The target is a U-box domain-containing protein from Emiliania huxleyi: MPARSRAQLEVPRDERRAAEAQGPSSAAEAPAPREEEPPADFICPITTELMSDPVMAADGHSYERSAIERWLATKSTSPMTGEALVHSFLAPNHTLRRMIREWEEANAR

The starting binder is an antibody Fv: VH: EVKLQESGGGLVQPGGSMKLSCVASGFTLSDYAMSWVRQSPEKGLEWVAEINNEVLDSATHYAESVKGKFIISRDDSKSRLYLQMNSLRAEDTGIYYCVLLLFKGRYMHYWGQGTSVTVSS VL: DIQLTQSPAFMAASPGEKVTITCSVSSSVRYSFRHWYQQKSETSPKPWIYGTSNLVSGVPVRFSGSGSGTSYSLTISSMEAEDAATYYCQQARRGGSTFGGGTKLEIK

The predicted pose of the binder on its target:
């Protein structure tokens, strides 16, 4: 089935959701091989890199703080959808920060 | 609706040059990373080059096989992506696609229809 | 020099058969992503599976992806005629991308 009619809204629905809570990790129970692919929800949509300081924008998505601040310096649109943001306030996403940090530590050797 | 339309392909002699263009509509080009991917019967799909979004200073990267001879660029005010191809050889023959990269994992979500490039002696 | 070895290069399957296509990467790269694309004759590739196991919107649930490290696969639980196509795997990384050689899947 074709996605929505707006091009920048073709992002799959699961990419638009926050996946802050992952199920229990098995990394603490057995030696896990180093995993090169991070969960997609840990990746900043702007930088395409693992986030270190995730903040939530008005569109409900989280971004690397420095990247979304640069974005908002000249733009008022969502990086994910292209639609106007109703405000420019950025809220720290402490749960996501912790999940990313725990994932990174579990995959460090 | 996102549309990507390539043009500028055709026949060119070995050693020659050619510039491909891609017209983008339905999105703001500077907000996204874009790429060129080529396809031939011998090699299948082959990534060629990428140019990042404006926040990442439009940084460019190239496949080793084209580094030094191809130049990716864009003109955001005209919503156009370009690929300047120099020193062309027979192995550069193929269909060249303009591709928009989506954010999470850099997968290639939107592809143009492709433009054919033939490098023939 | 990242190389992806995709197997098989060609296969045919009857309706209802389980199909598995495998991709092996010569080197793992931290923070890389593993994707799949479907391409039908005379058309451009379409994204199909991203991040190893996530189906792109609109992809039938009979498709799945799995794997880790240097080996990953695309599986069709029950082959349908519309699934006949060429499938490509990809490793996407910062500053680069590599595709597998493709698997042409035909319906018997």
């Amino acid at each position: 089935m074709p996605a929505r009619s707006r091009a920048q809204l073709e992002v799959p629905r699961d990419e638009r959701r926050a996946a802050e809570a992952q199920g229990p990790s098995s990394a603490a129970e057995a030696p896990a091989p180093r995993e090169e692919e991070p969960p997609a929800d840990f990746i900043c949509p702007i930088t395409t890199e693992l986030m270190s300081d995730p903040v939530m924008a008005a569109d409900g998505h989280s971004y690397e703080r420095s990247a979304i601040e640069r974005w908002l310096a000249t733009k008022s649109t969502s990086p994910m959808t292209g639609e106007a943001l109703v405000h420019s306030f950025l809220a720290p996403n402490h749960t996501l920060r912790r999940m990313i940090r725990e994932w990174e530590e579990a995959n460090a050797r | 609706e996102v549309k990507l339309q390539e043009s500028g392909g055709g026949l060119v002699q070995p050693g020659g040059s050619m510039k491909l263009s891609c017209v983008a509509s339905g999105f703001t080009l500077s907000d996204y990373a874009m790429s060129w991917v080529r396809q031939s019967p011998e090699k299948g799909l082959e990534w060629v080059a990428e140019i990042n979004n404006e926040v990442l200073d439009s940084a460019t990267h190239y496949a080793e096989s084209v580094k030094g001879k191809f130049i990716i660029s864009r003109d955001d005010s005209k919503s156009r992506l370009y690929l300047q191809m120099n020193s062309l050889r027979a192995e550069d023959t193929g269909i060249y696609y303009c591709v928009l990269l989506l954010f999470k994992g850099r997968y290639m979500h939107y592809w143009g229809q492709g433009t054919s490039v033939t490098v023939s002696s | 020099d990242i190389q992806l070895t995709q197997s098989p290069a060609f296969m045919a399957a009857s309706p209802g058969e389980k199909v598995t296509i495998t991709c092996s990467v010569s080197s793992s790269v931290r923070y890389s992503f593993r994707h799949w694309y479907q391409q039908k004759s005379e058309t451009s590739p379409k994204p199909w599976i991203y991040g190893t196991s996530n189906l792109v919107s609109g992809v039938p649930v009979r498709f799945s992806g799995s794997g880790s490290g240097t080996s990953y696969s695309l599986t069709i639980s029950s082959m349908e005629a519309e699934d006949a196509a060429t499938y490509y795997c990809q490793q996407a990384r910062r500053g680069g991308s590599t595709f597998g050689g493709g698997t042409k899947l035909e319906i018997k």

Binder residues are marked HC (heavy chain) or LC (light chain), numbered sequentially along each chain; unmarked residues are the target's. All structures, and all verdicts on binding, come from computation rather than experiment.

At the outset, HC loops cover the Pro45–Thr48 loop, the helix bearing Arg70 and Trp71, and nearby Lys75, while also touching the N-terminal segment. The first LC loop runs along the acidic Glu35–Glu37 stretch. Each candidate is built on the best design so far, the template.

## Candidate 1: HC 31 and 32

If we introduce HC Asp31Tyr + HC Tyr32Asn, predicted binding holds about steady. HC Tyr31 gives up the salt bridge to Lys75 but packs against both Lys75 and Trp71, while HC Asn32 loses the hydrogen bond and packing with Gln8. The added packing may offset the losses. The template is unchanged.

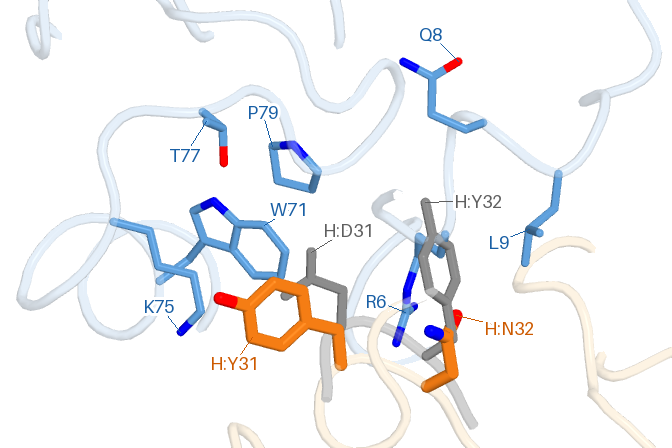
HC Asp31Tyr + HC Tyr32Asn near Gln8, Trp71 and Lys75, with old side chains gray, new ones orange and target residues blue. These views use one predicted model apiece and draw its polar contacts as dashes; a bond that most other predictions lack is treated as absent in the text.

## Candidate 2: HC 106 and 110

Owing to HC Arg106Asn + HC Tyr110Asn, the modelled complex weakens sharply, with no reliable pose. HC Arg106 hydrogen-bonds to and packs against Thr48, which asparagine may be too short to reach. HC Tyr110 has no lasting target contact, though it could support the loop. Both substitutions are dropped.

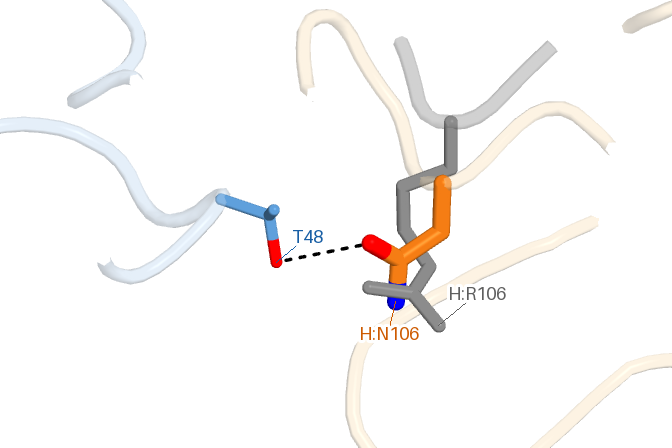
HC Arg106Asn beside Thr48.

## Candidate 3: HC 103 and 104, LC 29

In the presence of HC Phe103Val + HC Lys104Ala + LC Val29Asn, predicted binding is diminished and the pose uncertain. In the template, HC Phe103 rests on Val11 and Pro45, HC Lys104 reaches Ala40 and the Glu15 backbone, and LC Val29 only grazes Glu36. Shortening both HC side chains plausibly strips away useful contact, so we keep the template.

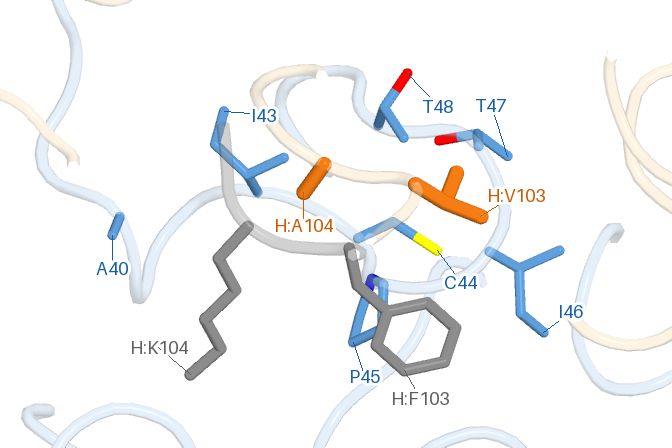
HC Lys104Ala + HC Phe103Val near Ala40 and Pro45, overlaid on the template's pose.

## Candidate 4: HC 26 and 31, LC 34

If we introduce HC Gly26Gln + HC Asp31Asn + LC Arg34Lys, we expect looser binding. No pose is dependable, and the template stays. HC Gly26 only brushes Ala7, but neutralizing HC Asp31 forfeits the Lys75 salt bridge. Lysine may also fail to span Glu35 and Glu36 as the broad guanidinium of LC Arg34 does.

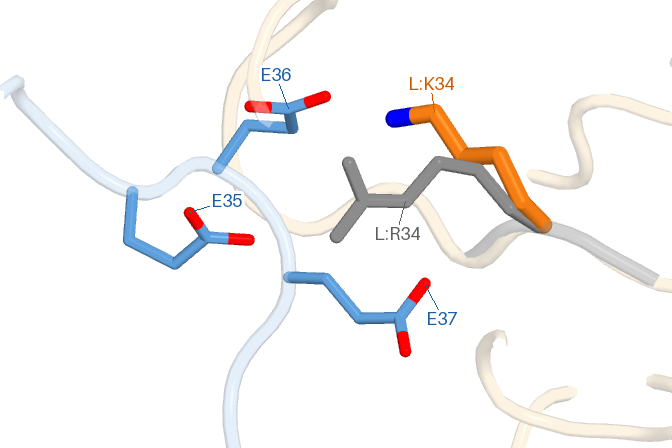
LC Arg34Lys beside Glu35, Glu36 and Glu37, overlaid on the template's pose.

## Candidate 5: HC 32, LC 29

Owing to HC Tyr32Asn + LC Val29Ile, the predicted complex strengthens, and this becomes the template. HC Asn32 lets go of Gln8, and LC Ile29 grazes Glu36 just as valine did, so neither explains the gain directly. The pose shifts: LC Arg30 gains a backbone hydrogen bond to Glu36, while HC Phe103 leaves Val11 and HC Tyr107 leaves Glu15. Better seating on the acidic stretch may be responsible.

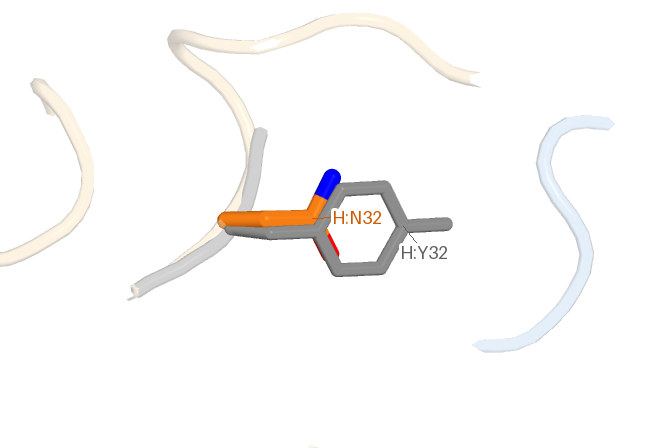
HC Tyr32Asn, with the old binder overlaid on the new pose.

## Candidate 6: HC 103, LC 31

In the presence of HC Phe103Met + LC Tyr31Ser, modelled binding appears diminished. Methionine keeps Pro45 and trades Met80 for Pro79. Serine, however, loses the tyrosine's packing on Leu50 and Trp103 and its backbone pairing with Glu36. As the pose moves, LC Arg30, LC Ser32 and LC Arg34 lose backbone hydrogen bonds too, suggesting that the ring anchors this loop. We discard the pair.

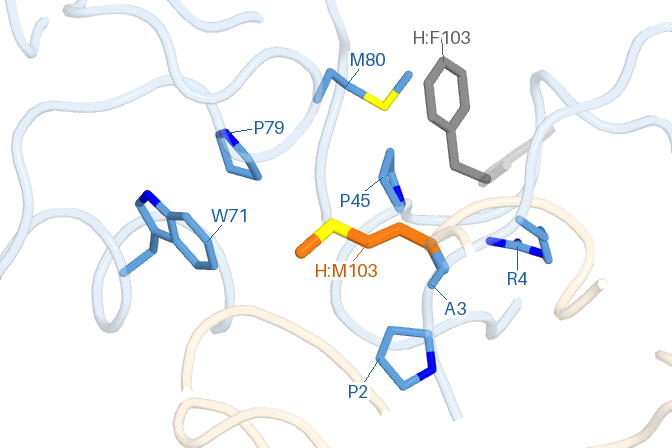
HC Phe103Met among Pro45, Pro79 and Met80.

## Candidate 7: LC 32 and 94

If we introduce LC Ser32Asp + LC Arg94Gly, predicted binding is far looser, without a trustworthy pose. LC Ser32 pairs with the Glu36 backbone, so aspartate would bring negative charge to an acidic patch. Glycine removes the salt bridge and packing between LC Arg94 and Glu49. Either could be costly, and neither is kept.

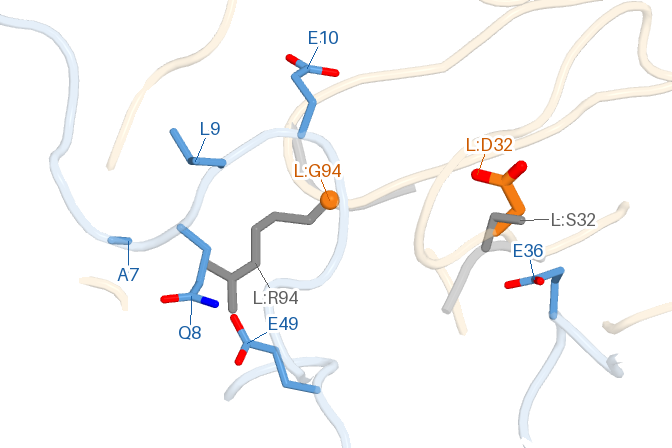
LC Ser32Asp + LC Arg94Gly near Glu36 and Glu49, overlaid on the template's pose.

## Candidate 8: HC 31 and 57, LC 30

Owing to HC Asp31Met + HC Asp57Trp + LC Arg30His, the computed complex weakens severely and has no convincing pose. The salt bridges from HC Asp31 to Lys75 and HC Asp57 to Arg70 become impossible. LC Arg30, though close to the like charge of the target's Arg34, contacts Glu36 and the Asn107 backbone, which histidine may not manage. The losses probably add up, and the template stands.

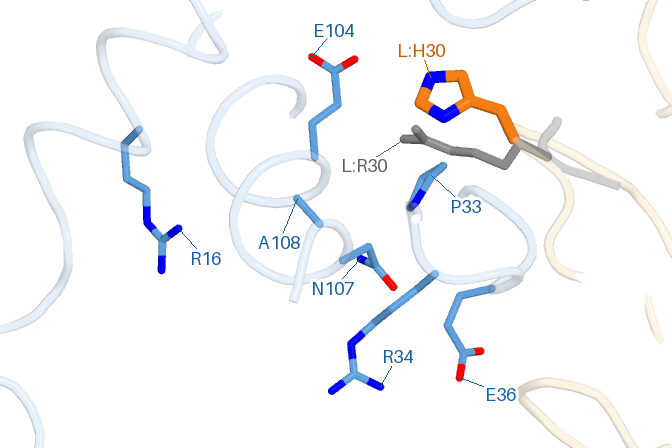
LC Arg30His near the target's Arg34, Glu36 and Asn107.

## Candidate 9: LC 32 and 95

In the presence of LC Ser32Arg + LC Gly95Ser, predicted binding falls, so both are set aside. Arginine might seem suited to this acidic stretch, yet it only skims Glu37 and Pro38. The pose shifts, and LC residues 30 to 32 lose their backbone hydrogen bonds to Glu36. LC 95 makes no steady contact either way. With candidate 7, this suggests that backbone fit matters more than charge at LC 32.

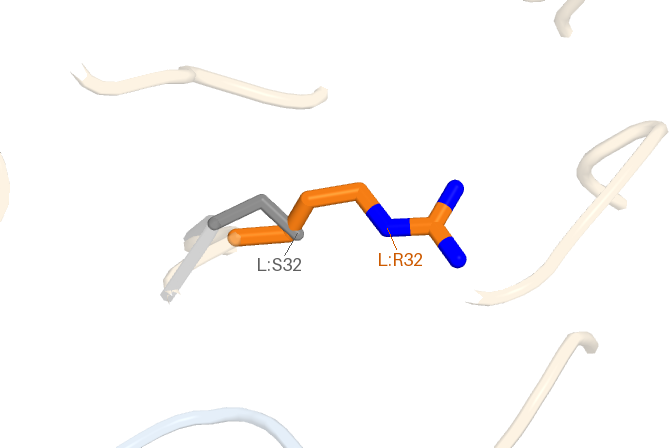
LC Ser32Arg, with the old binder overlaid on the new pose.

## Candidate 10: HC 59, LC 33

If we introduce HC Ala59Thr + LC Phe33Val, we expect much looser binding. HC 59 has no stable target contact before or after. LC Phe33 lies across Glu37, Pro38 and Ile43, whereas valine scarcely reaches Glu37. The loop slips, LC Ser28 moving from Glu36 to Glu35 while LC Arg30 and LC Tyr31 lose their Glu36 backbone bonds. The missing ring is the likelier cause, and we retain the template.

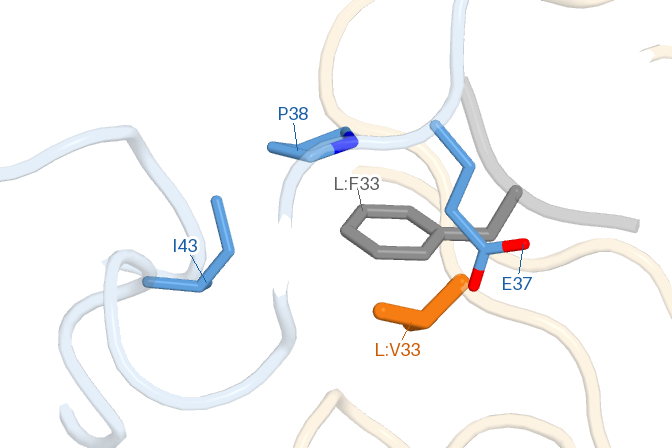
LC Phe33Val against Glu37, Pro38 and Ile43.

## Candidate 11: LC 29 and 30

Owing to LC Ile29Asn + LC Arg30Leu, the modelled complex weakens. Asparagine loses a marginal touch on Glu36, and leucine gives up the arginine's hydrogen bonds to Glu36 and Asn107. LC Tyr31 also unpairs from Glu36. New HC packing on Arg6, Leu9 and Val11 in the shifted pose apparently cannot compensate, so the template remains.

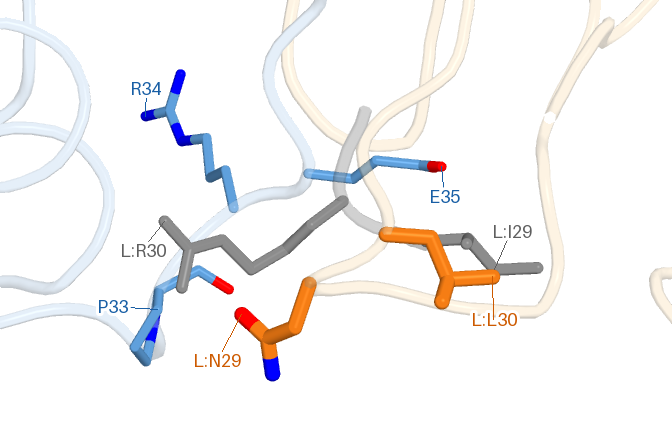
LC Arg30Leu + LC Ile29Asn near the target's Arg34 and Glu35, with the old binder overlaid on the new pose.

## Candidate 12: HC 31 and 33

In the presence of HC Asp31Glu + HC Ala33Phe, predicted binding is enhanced, giving a new template. Glutamate preserves the Lys75 salt bridge and the packing on Trp71 and Lys75. Phenylalanine reaches Thr48, where alanine had no steady contact. The pose adjusts, with LC Arg34 packing on Glu37 and LC Arg30 losing its backbone bond to Glu36. The ring probably fills unused space, though its effect is not isolated.

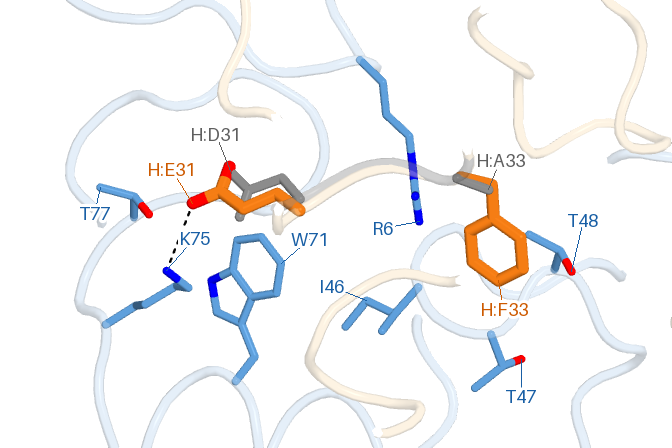
HC Asp31Glu + HC Ala33Phe near Thr48, Trp71 and Lys75, with the old binder overlaid on the new pose.

## Candidate 13: HC 28, 102 and 106

If we introduce HC Thr28Ile + HC Leu102Glu + HC Arg106Lys, we expect tighter binding, and all three are carried forward. HC 28 loses only a glancing contact with Arg4. HC 102 trades packing on Val11 for backbone pairing with Arg6, rather than a salt bridge. HC Lys106 gives up the Thr48 hydrogen bond but still packs there, adding hydrogen bonds to Gln8 and packing along Gln8–Glu10. In the shifted pose, LC Arg94 also meets Leu9 and Glu10. The gain seems to lie in gripping the N-terminal segment.

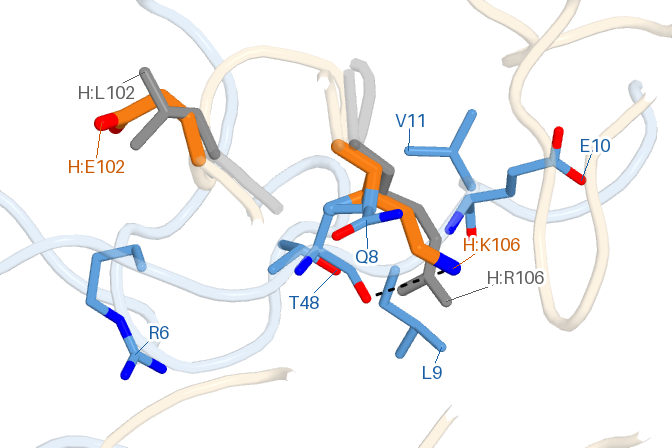
HC Arg106Lys + HC Leu102Glu alongside Arg6, Gln8, Leu9, Glu10 and Thr48.

## Candidate 14: HC 31 and 106

Owing to HC Glu31Asp + HC Lys106Pro, the predicted complex weakens, and both are rejected. Aspartate keeps the salt bridge but loses packing on Lys75 and a backbone hydrogen bond to Arg6. Proline, which lacks a backbone NH and a long side chain, retains only Thr48. LC Arg94 also leaves Leu9 and Glu10. Releasing the N-terminal segment probably outweighs a new backbone bond from LC Thr52 to Glu37.

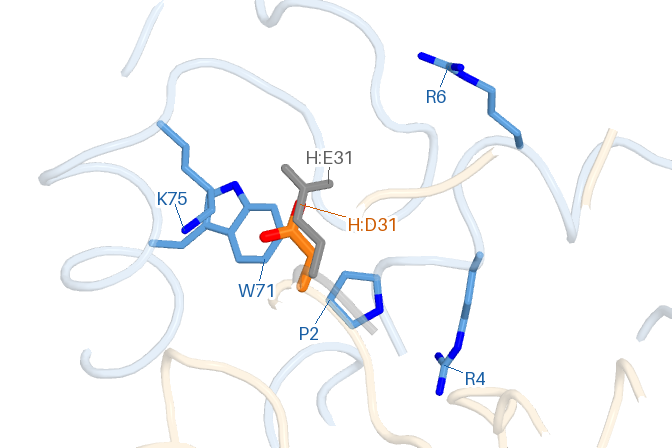
HC Glu31Asp near Arg6, Trp71 and Lys75.

## Candidate 15: HC 55, LC 29 and 94

In the presence of HC Val55Asn + LC Ile29Tyr + LC Arg94Asn, computed binding appears diminished, and the template holds. HC Asn55 replaces valine's packing on Ala67 and Trp71 with hydrogen bonds to their backbones. LC Tyr29 remains peripheral. LC Asn94 reduces the Glu49 salt bridge to a hydrogen bond and loses Leu9 and Glu10. The new polar contacts apparently do not repay the lost packing and charge.

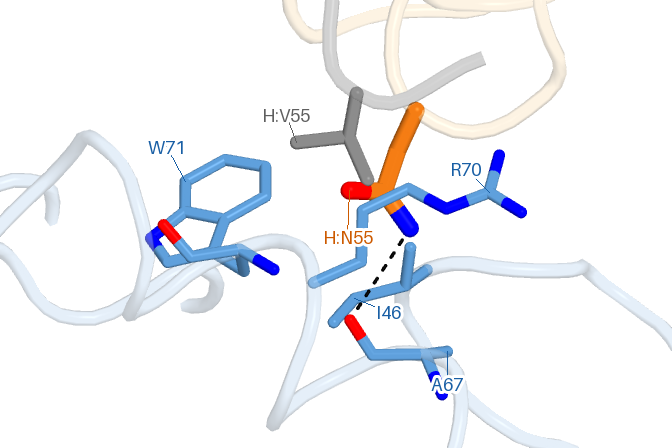
HC Val55Asn among Ile46, Ala67, Arg70 and Trp71.

## What the target wants

The best design is candidate 13, with a confidently modelled interface and predicted binding far better than the start. It carries HC Thr28Ile + HC Asp31Glu + HC Tyr32Asn + HC Ala33Phe + HC Leu102Glu + HC Arg106Lys + LC Val29Ile.

Its sequence is: VH: EVKLQESGGGLVQPGGSMKLSCVASGFILSENFMSWVRQSPEKGLEWVAEINNEVLDSATHYAESVKGKFIISRDDSKSRLYLQMNSLRAEDTGIYYCVLLEFKGKYMHYWGQGTSVTVSS VL: DIQLTQSPAFMAASPGEKVTITCSVSSSIRYSFRHWYQQKSETSPKPWIYGTSNLVSGVPVRFSGSGSGTSYSLTISSMEAEDAATYYCQQARRGGSTFGGGTKLEIK

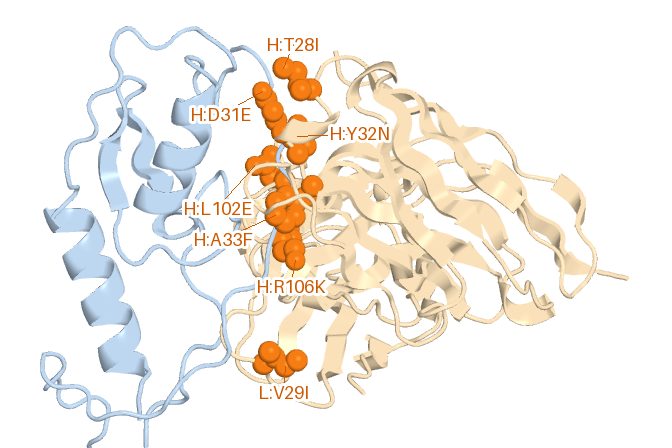
The final complex, with the target pale blue, the binder pale orange and side chains that differ from the start as orange spheres.

Because substitutions came in groups, individual preferences are inferences. Along Glu35–Glu37, the predictions favor an LC loop that keeps its backbone bonds to Glu36, with aromatic anchors at LC 31 and 33, a small serine at LC 32 and arginines at LC 30 and 34. LC Arg94 supplies the charge for Glu49.

On the HC side, they favor acids at HC 31 and 57 facing Lys75 and Arg70, although HC Tyr31 was tolerated in one pairing. Nonpolar side chains suit HC 55 against Ile46 and Trp71, HC 103 against Pro45, and HC 33 against Thr48. A long, basic side chain suits HC 106, where lysine joins the backbone of HC 101–103 in holding Arg6–Glu10.

The predictions argue against shrinking the aromatic anchors, removing several salt bridges at once, placing charge at LC 32, or putting asparagine or proline at HC 106.